Redesigning a minibinder against a peptidase M14 domain protein, one variant at a time

The target is a Peptidase M14 domain-containing protein from Oxalobacteraceae, and the sequence shown may be one domain of it.

Target sequence: MFAVAGLLVMPPAGSLFAAPTPSAPAPAKPKPVTDWCTPLVERLPKVSLTDCKNSKLSPTGANSLNGFPVLFRDIKADAKHPQAIRVLLLGGIHGDEQTASSIVFKWMDTMQKSPLEFNWRIAPIVNPDGLLAPKPRRVNARGIDLNRNFPTPNWQKEAPSYWARVTRSDPRRYPGKAPISEPESRWVYETIEKYKPDVIISVHAPFGVLDFDGPTTPPDRFGRLIYNRVGVYPGSLGNYSGLHKDIPVVTIELPNATQMPPDAEVQRIWQDMQTWIRQNVATPLKTARNP

The binder is an 81-residue helical minibinder.

Starting binder sequence: MSKSDDKIFRKIMKLLRELRKTKDLKKAKKLAKEIAKEPLKLKRLKKYNIKHFPEKVREISKNAKTKEEYIKEGKEIVELL

Predicted complex (target, then binder):
């Protein structure tokens, strides 16, 4: 940390002891993280260091507030599917829902073992600061629930009102002062705009259900998870993408935030998800694009 | 999260599904009351600001008289978890 001389005579540019006031032009840049797998696997049930390294994640270019990279991977469909749809798969929007990230790593391992029918963009840990906090936290480092921060209509009035009136200002559900104010939510928003997914799969815990927002037929069941719509609120991804951008959003709520489902259930959820995407997203879009 | 909290979450979601299915308003009211009571058993809720949760539950329940309102009440209670 501190060079011995630096403690007394070598303040950094913008010195932390005379630290930039709120009026300073920029905070000190965080140190690049290059070994992200080591800290992540300490927090992720059933994800080994080898599993993480084999997932071949890359930095998005976005960093969390604490300087940890938001990580992703693109995996293309097999060449025999030249016009395959695009799936955006997200885990870990809430950092205390650790299995929601772990299961994405398990599915990435599955993806690598066989040719794929769809194109995938995958971000298993949207909120790394929440995951890596001394005790994993729902909110990001600024105390913002990222799933309240997406730019739904009239967000500036609706999100603070809902937070105050419905949640009674629960700090675990704080939406922030503006939509897409956080680097993590901004990256998800920008990915939706640039990657243009045909469907979004968002993994959470621990309600043990499927939720759905959007224009197509909702899934009935993935594995043991049965459709049980939870609700729509200002700033949620499902509200923004599903109801206002007409991109189907399936929310998978795993039944336990810290204990993985059995391997057979992990596989069954994957299989049922593939079937649902094929029947309800890919086939209809392929027909519409090739009348 | 504890195993007992997981069980309580699953019970709440089962009750919400039953509430959506029922056509009997008396049963819907009973299910909504059960949904409102189960979160008070959660160890997780005590951790996150329990002094306001009973007040929130009373305010949510105050005006529900129809099945649709009981469903909305149940969803808003789940939102607080």

Now the site. On the target, one side is rich in arginine: Arg148, Arg168 and Arg173, close to Tyr162, Val166 and Thr167. Another side is greasier, with Pro206, Phe207 and Val209. Beside it runs a loop from Ile226 to Gly231. The binder lays helix 1 along that loop and Phe207, helix 3 near Arg168, and helix 4 between the arginines and the loop. Everything here, structures and binding effects alike, is computed, and however plausible it looks, nothing has been measured. Each variant starts from the running best.

1. We begin on helix 1 of the binder, with arginine 20 to glutamate. Arg20 hydrogen-bonds to target Asn228 and to the backbone of target Arg229, and also rests against Arg229. With glutamate, predicted affinity falls, and the starting design remains the running best. The model offers no trustworthy placement for Glu20. An acid near Arg229 might look attractive on charge alone, so the likelier loss is the original hydrogen bonding.

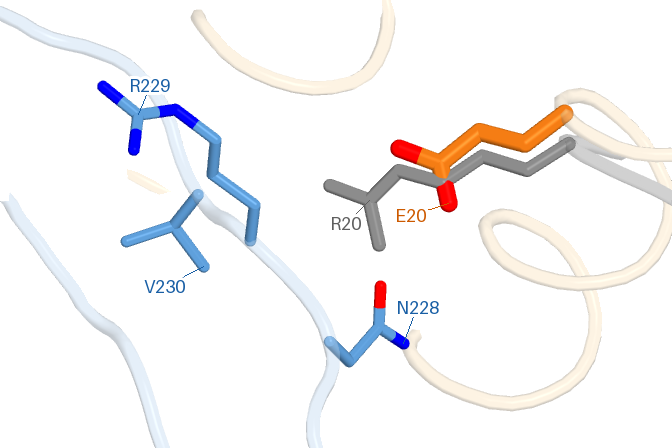
Binder arginine 20 (gray) to glutamate (orange), with target Asn228, Arg229 and Val230 in blue. Throughout, dashed lines are the polar contacts of just the one model drawn; the text counts only contacts that most of the models share.

2. Same position, different chemistry: arginine 20 to histidine. The contacts at stake are again those with target Asn228 and Arg229. Predicted affinity falls here too, and the running best stands. No reliable pose emerges for His20 either, so the contacts cannot say why a smaller, ring-shaped polar group fails to take over.

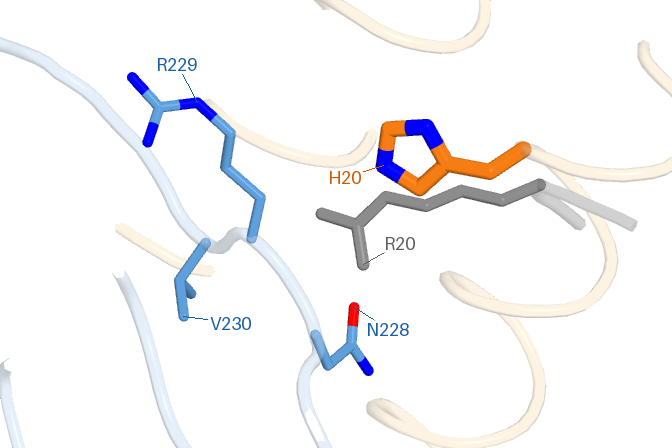
Binder arginine 20 to histidine, with target Asn228, Arg229 and Val230.

3. Next comes helix 4, near the chain's end: lysine 75 to histidine. Lys75 only grazes target Val230. This time predicted affinity rises, and His75 is carried forward. The new side chain rests on Val230 and Gly231, while binder Arg17 settles against Asn228. A plausible reason is that a compact aromatic ring suits this nonpolar patch better than a long charged chain.

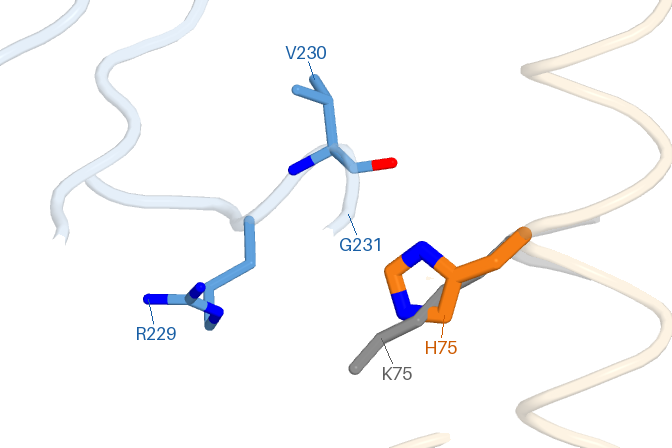
Binder lysine 75 to histidine, with target Arg229, Val230 and Gly231.

4. Also on helix 4, we try glutamate 79 to arginine. Glu79 forms salt bridges with target Arg148 and Arg173, and touches Tyr162, Thr167 and Tyr233. Its backbone also hydrogen-bonds to Arg173. Predicted affinity falls steeply, so glutamate stays. The variant has no dependable pose, but the probable reason is simple: a positive charge now faces positive charges.

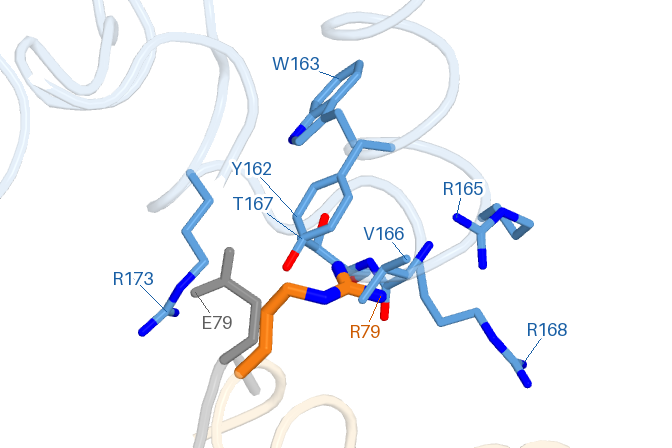
Binder glutamate 79 to arginine, the variant laid onto the earlier design's pose, with target Tyr162, Trp163, Arg165, Val166, Thr167, Arg168 and Arg173.

5. Two replacements on helix 1 arrive together: aspartate 6 to glutamine, and arginine 20 to asparagine. Asp6 hydrogen-bonds to target Asn256; Arg20 holds Asn228 and the backbone of Arg229. Predicted affinity rises, and both changes enter the running best. Gln6 keeps only a faint contact with Asn256, whereas Asn20 preserves both of Arg20's hydrogen bonds. That makes asparagine a good fit for the loop, we infer, but the pair cannot divide the credit.

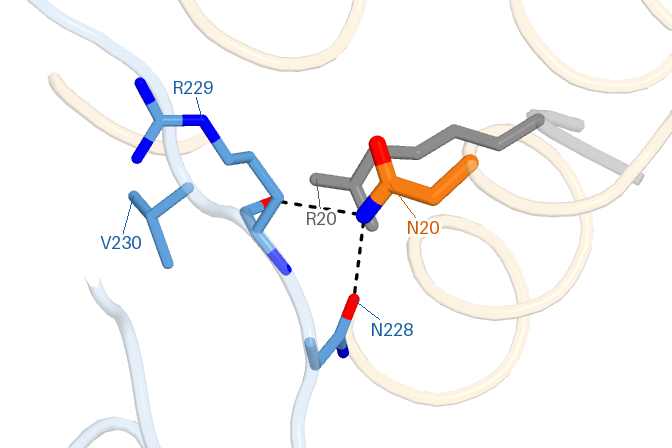
Binder arginine 20 to asparagine, with target Asn228, Arg229 and Val230.

6. Another pair: arginine 17 to lysine on helix 1, and histidine 75 back to lysine on helix 4. Arg17 lies on target Ile226 and Asn228, with its backbone hydrogen-bonded to Asn228. His75 touches Arg229, Val230 and Gly231, and hydrogen-bonds to the backbone of Arg229. The result is a large fall in predicted affinity; neither change is kept. Both lysines make only weak contact, and binder Asn20 loses its bond to Asn228. Variant 3 already favors histidine at 75, so that reversal probably contributes, but lysine 17's share is unknown.

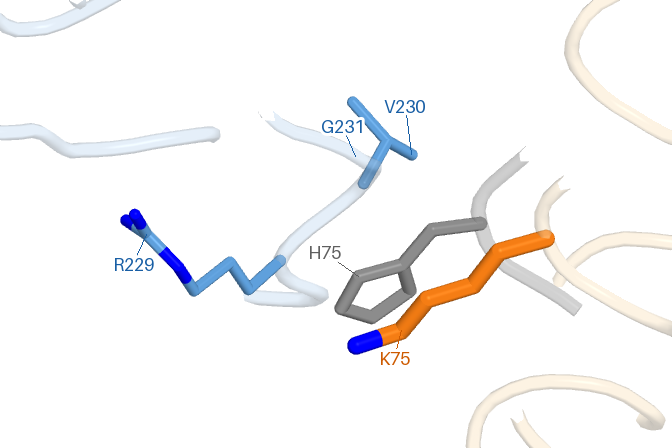
Binder histidine 75 to lysine, with target Arg229, Val230 and Gly231.

7. One step along helix 4, glutamate 76 becomes histidine. Glu76 leans on target Val166. Predicted affinity rises, and His76 joins the running best. It still leans on Val166, while elsewhere binder Asn49 gains a hydrogen bond to Asp170 and His52 settles on Arg168. Perhaps a ring is simply a better neighbor for valine than a charged acid, though the contacts at 76 hardly change.

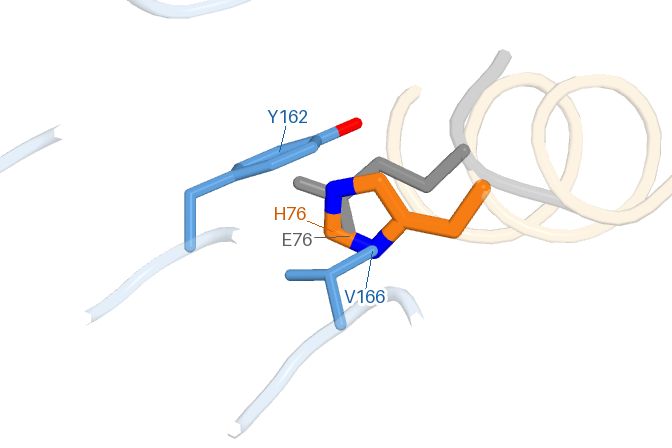
Binder glutamate 76 to histidine, with target Tyr162 and Val166.

8. On helix 3, the replacement is glutamate 59 to tyrosine. Glu59 makes a salt bridge with target Arg168. Predicted affinity hardly moves, and the running best keeps its glutamate. Tyr59 finds no lasting partner on the target, and the Asn49 to Asp170 bond disappears as well. The inference is that this salt bridge adds little to the prediction.

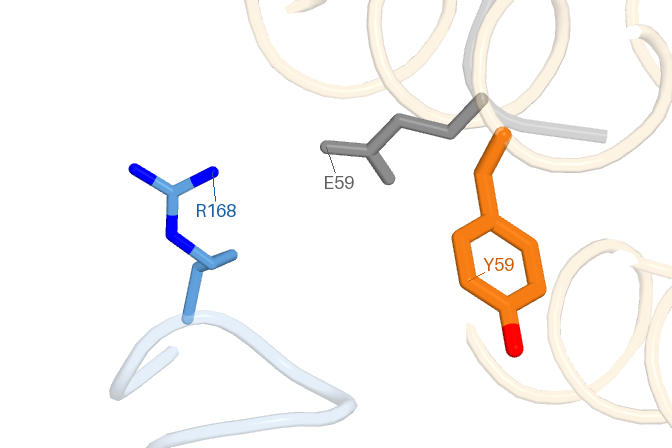
Binder glutamate 59 to tyrosine, with target Arg168.

9. Here asparagine 20 becomes leucine, and at the chain's end leucine 81 becomes isoleucine. Asn20 hydrogen-bonds to target Asn228 and the backbone of Arg229; Leu81 sits on Phe207. Predicted affinity drops sharply, and both originals stay. Ile81 still covers Phe207, but Leu20 merely rests on Arg229. A leucine side chain cannot hydrogen-bond, which points toward position 20, without clearing position 81.

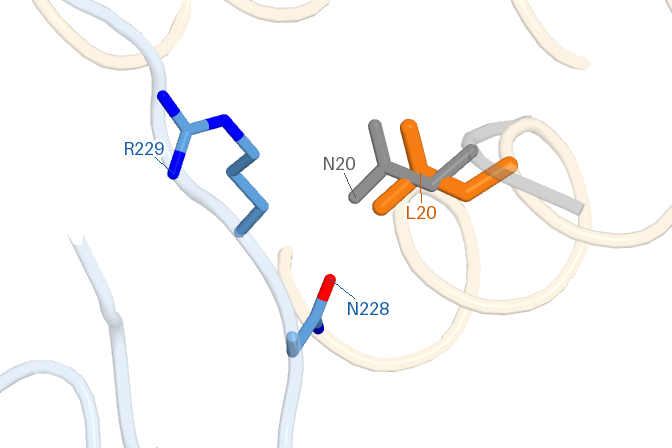
Binder asparagine 20 to leucine, with target Asn228 and Arg229.

10. Leucine 80 to phenylalanine, on helix 4, is a test of size. Leu80 packs against target Thr167. Predicted affinity stays about level, and leucine is retained. Phe80 shifts to a light touch on Val166, and Asn49 again loses Asp170. The larger ring apparently finds no better surface to cover.

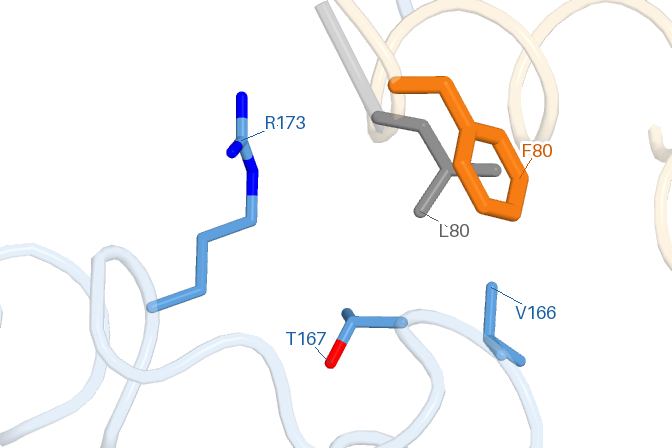
Binder leucine 80 to phenylalanine, with target Val166, Thr167 and Arg173.

11. Two replacements on the same helix: valine 78 to lysine and leucine 80 to methionine. Val78 nestles against target Phe207 and Val230, Leu80 against Thr167. Predicted affinity falls, and neither is adopted. Lys78 still reaches Phe207 and Val230, Met80 has only loose contacts, and binder Glu79 loses its salt bridge with Arg173. A charge among nonpolar neighbors is a reasonable suspect, but the two changes are not separated.

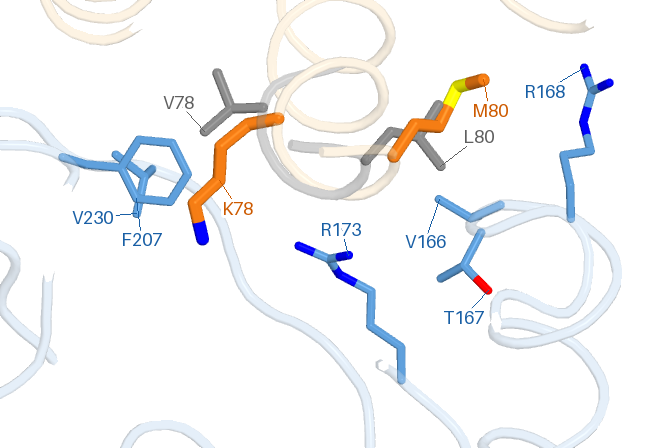
Binder valine 78 to lysine and leucine 80 to methionine, with target Val166, Thr167, Arg168, Arg173, Phe207 and Val230.

12. This variant joins leucine 16 to asparagine on helix 1 with glutamate 79 to aspartate on helix 4. Leu16 packs on target Val230. Glu79 bridges Arg148 and Arg173 and lies against Tyr162 and Tyr233. Predicted affinity rises, and both replacements go forward. Asn16 hydrogen-bonds to Asn228 and the backbone of Arg229. Asp79 keeps the salt bridge with Arg148 and gains a hydrogen bond to Tyr162, but gives up the one with Arg173. New polar contacts may explain the gain; which change matters more stays open.

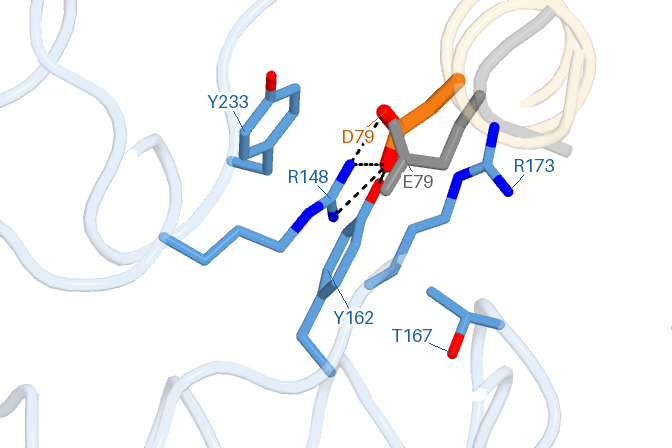
Binder glutamate 79 to aspartate, with target Arg148, Tyr162, Thr167, Arg173 and Tyr233.

13. Back on helix 1, arginine 17 becomes phenylalanine. Arg17 touches target Ile226 and Asn228, and its backbone hydrogen-bonds to Asn228. No real change in predicted affinity follows, and arginine remains. Phe17 keeps the backbone bond and the contact with Asn228. Since the backbone makes that bond, the side chain probably matters less.

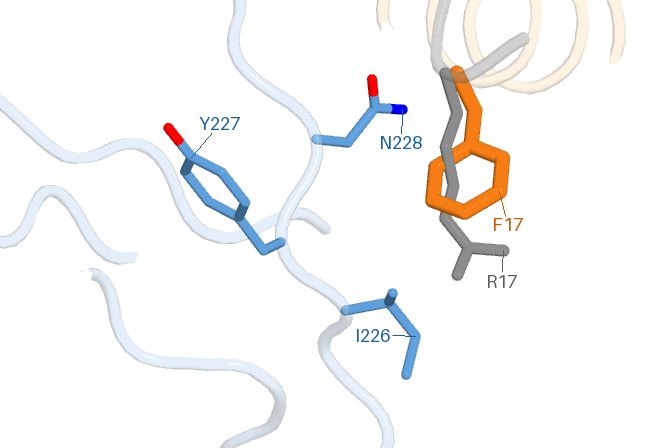
Binder arginine 17 to phenylalanine, with target Ile226, Tyr227 and Asn228.

14. Histidine 52 to valine on helix 3 comes with valine 78 to isoleucine on helix 4. His52 rests on target Arg168; Val78 on Phe207 and Val230. Predicted affinity falls a long way, and the running best is unchanged. Val52 has no stable target contact, and Ile78 keeps Val230 but not Phe207. The whole binder moves, taking Met13 away from Phe207 and Val209. The pair alone cannot show which replacement is responsible.

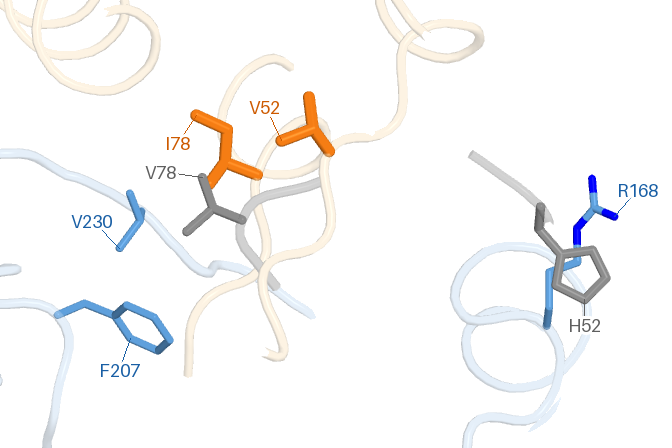
Binder valine 78 to isoleucine and histidine 52 to valine, with target Arg168, Phe207 and Val230.

15. Now arginine 17 to leucine is paired with histidine 52 to methionine. Arg17 has its contacts with target Ile226 and Asn228, His52 with Arg168. Once more predicted affinity falls heavily, and neither is kept. Leu17 retains the backbone bond to Asn228, and Met52 still lies on Arg168, yet the pose shifts and Met13 leaves Val209. These local contacts do not explain so large a loss.

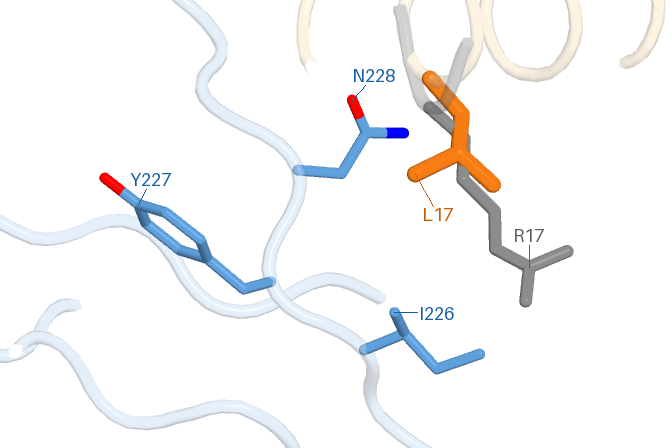
Binder arginine 17 to leucine, the old binder laid onto the new pose, with target Ile226, Tyr227 and Asn228.

16. Finally, histidine 52 to valine on its own, removing the contact with target Arg168. Predicted affinity falls just as severely, and histidine stays. The binder shifts as in variant 14, with Met13 again leaving Phe207 and Val209. So this replacement is enough to produce that kind of loss by itself. Why one modest contact should steer the whole pose, the contacts do not reveal.

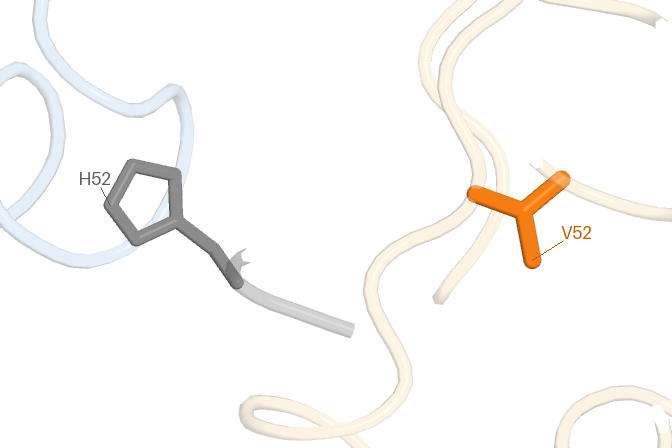
Binder histidine 52 to valine, the old binder laid onto the new pose, with no target residue close enough to be drawn.

The overall best is therefore the design from variant 12. It carries Gln6, Asn16, Asn20, His75, His76 and Asp79, and its predicted affinity is far above the start.

Final binder sequence: MSKSDQKIFRKIMKLNRELNKTKDLKKAKKLAKEIAKEPLKLKRLKKYNIKHFPEKVREISKNAKTKEEYIKEGHHIVDLL

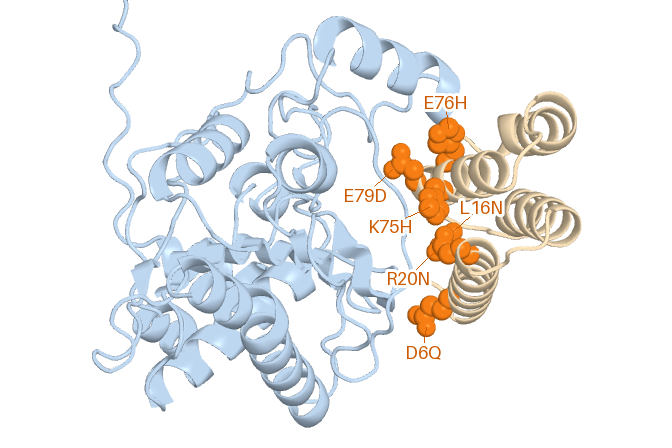
The whole final complex, target pale blue and binder pale orange, with the side chains that differ from the start as orange spheres.

What does this target want from a binder? Along the target's Asn228 and Arg229 loop, the predictions favor compact polar side chains on helix 1. Asparagine works at 20, where glutamate and histidine do worse; leucine also loses there, though in a pair. Asparagine at 16 looks promising, but it arrived with Asp79.

On helix 4, position 79 needs an acid to face Arg148, and arginine there is to be avoided. Histidine is favored over lysine at 75, beside Val230 and Gly231, and over glutamate at 76, beside Val166. Position 78, between Phe207 and Val230, seems to want a small nonpolar residue such as valine, although its alternatives were tried only in pairs.

On helix 3, keep histidine 52: valine alone costs a great deal. Positions 17, 59 and 80 look more forgiving, since phenylalanine, tyrosine and phenylalanine, respectively, change little. The value of glutamine 6 remains unresolved.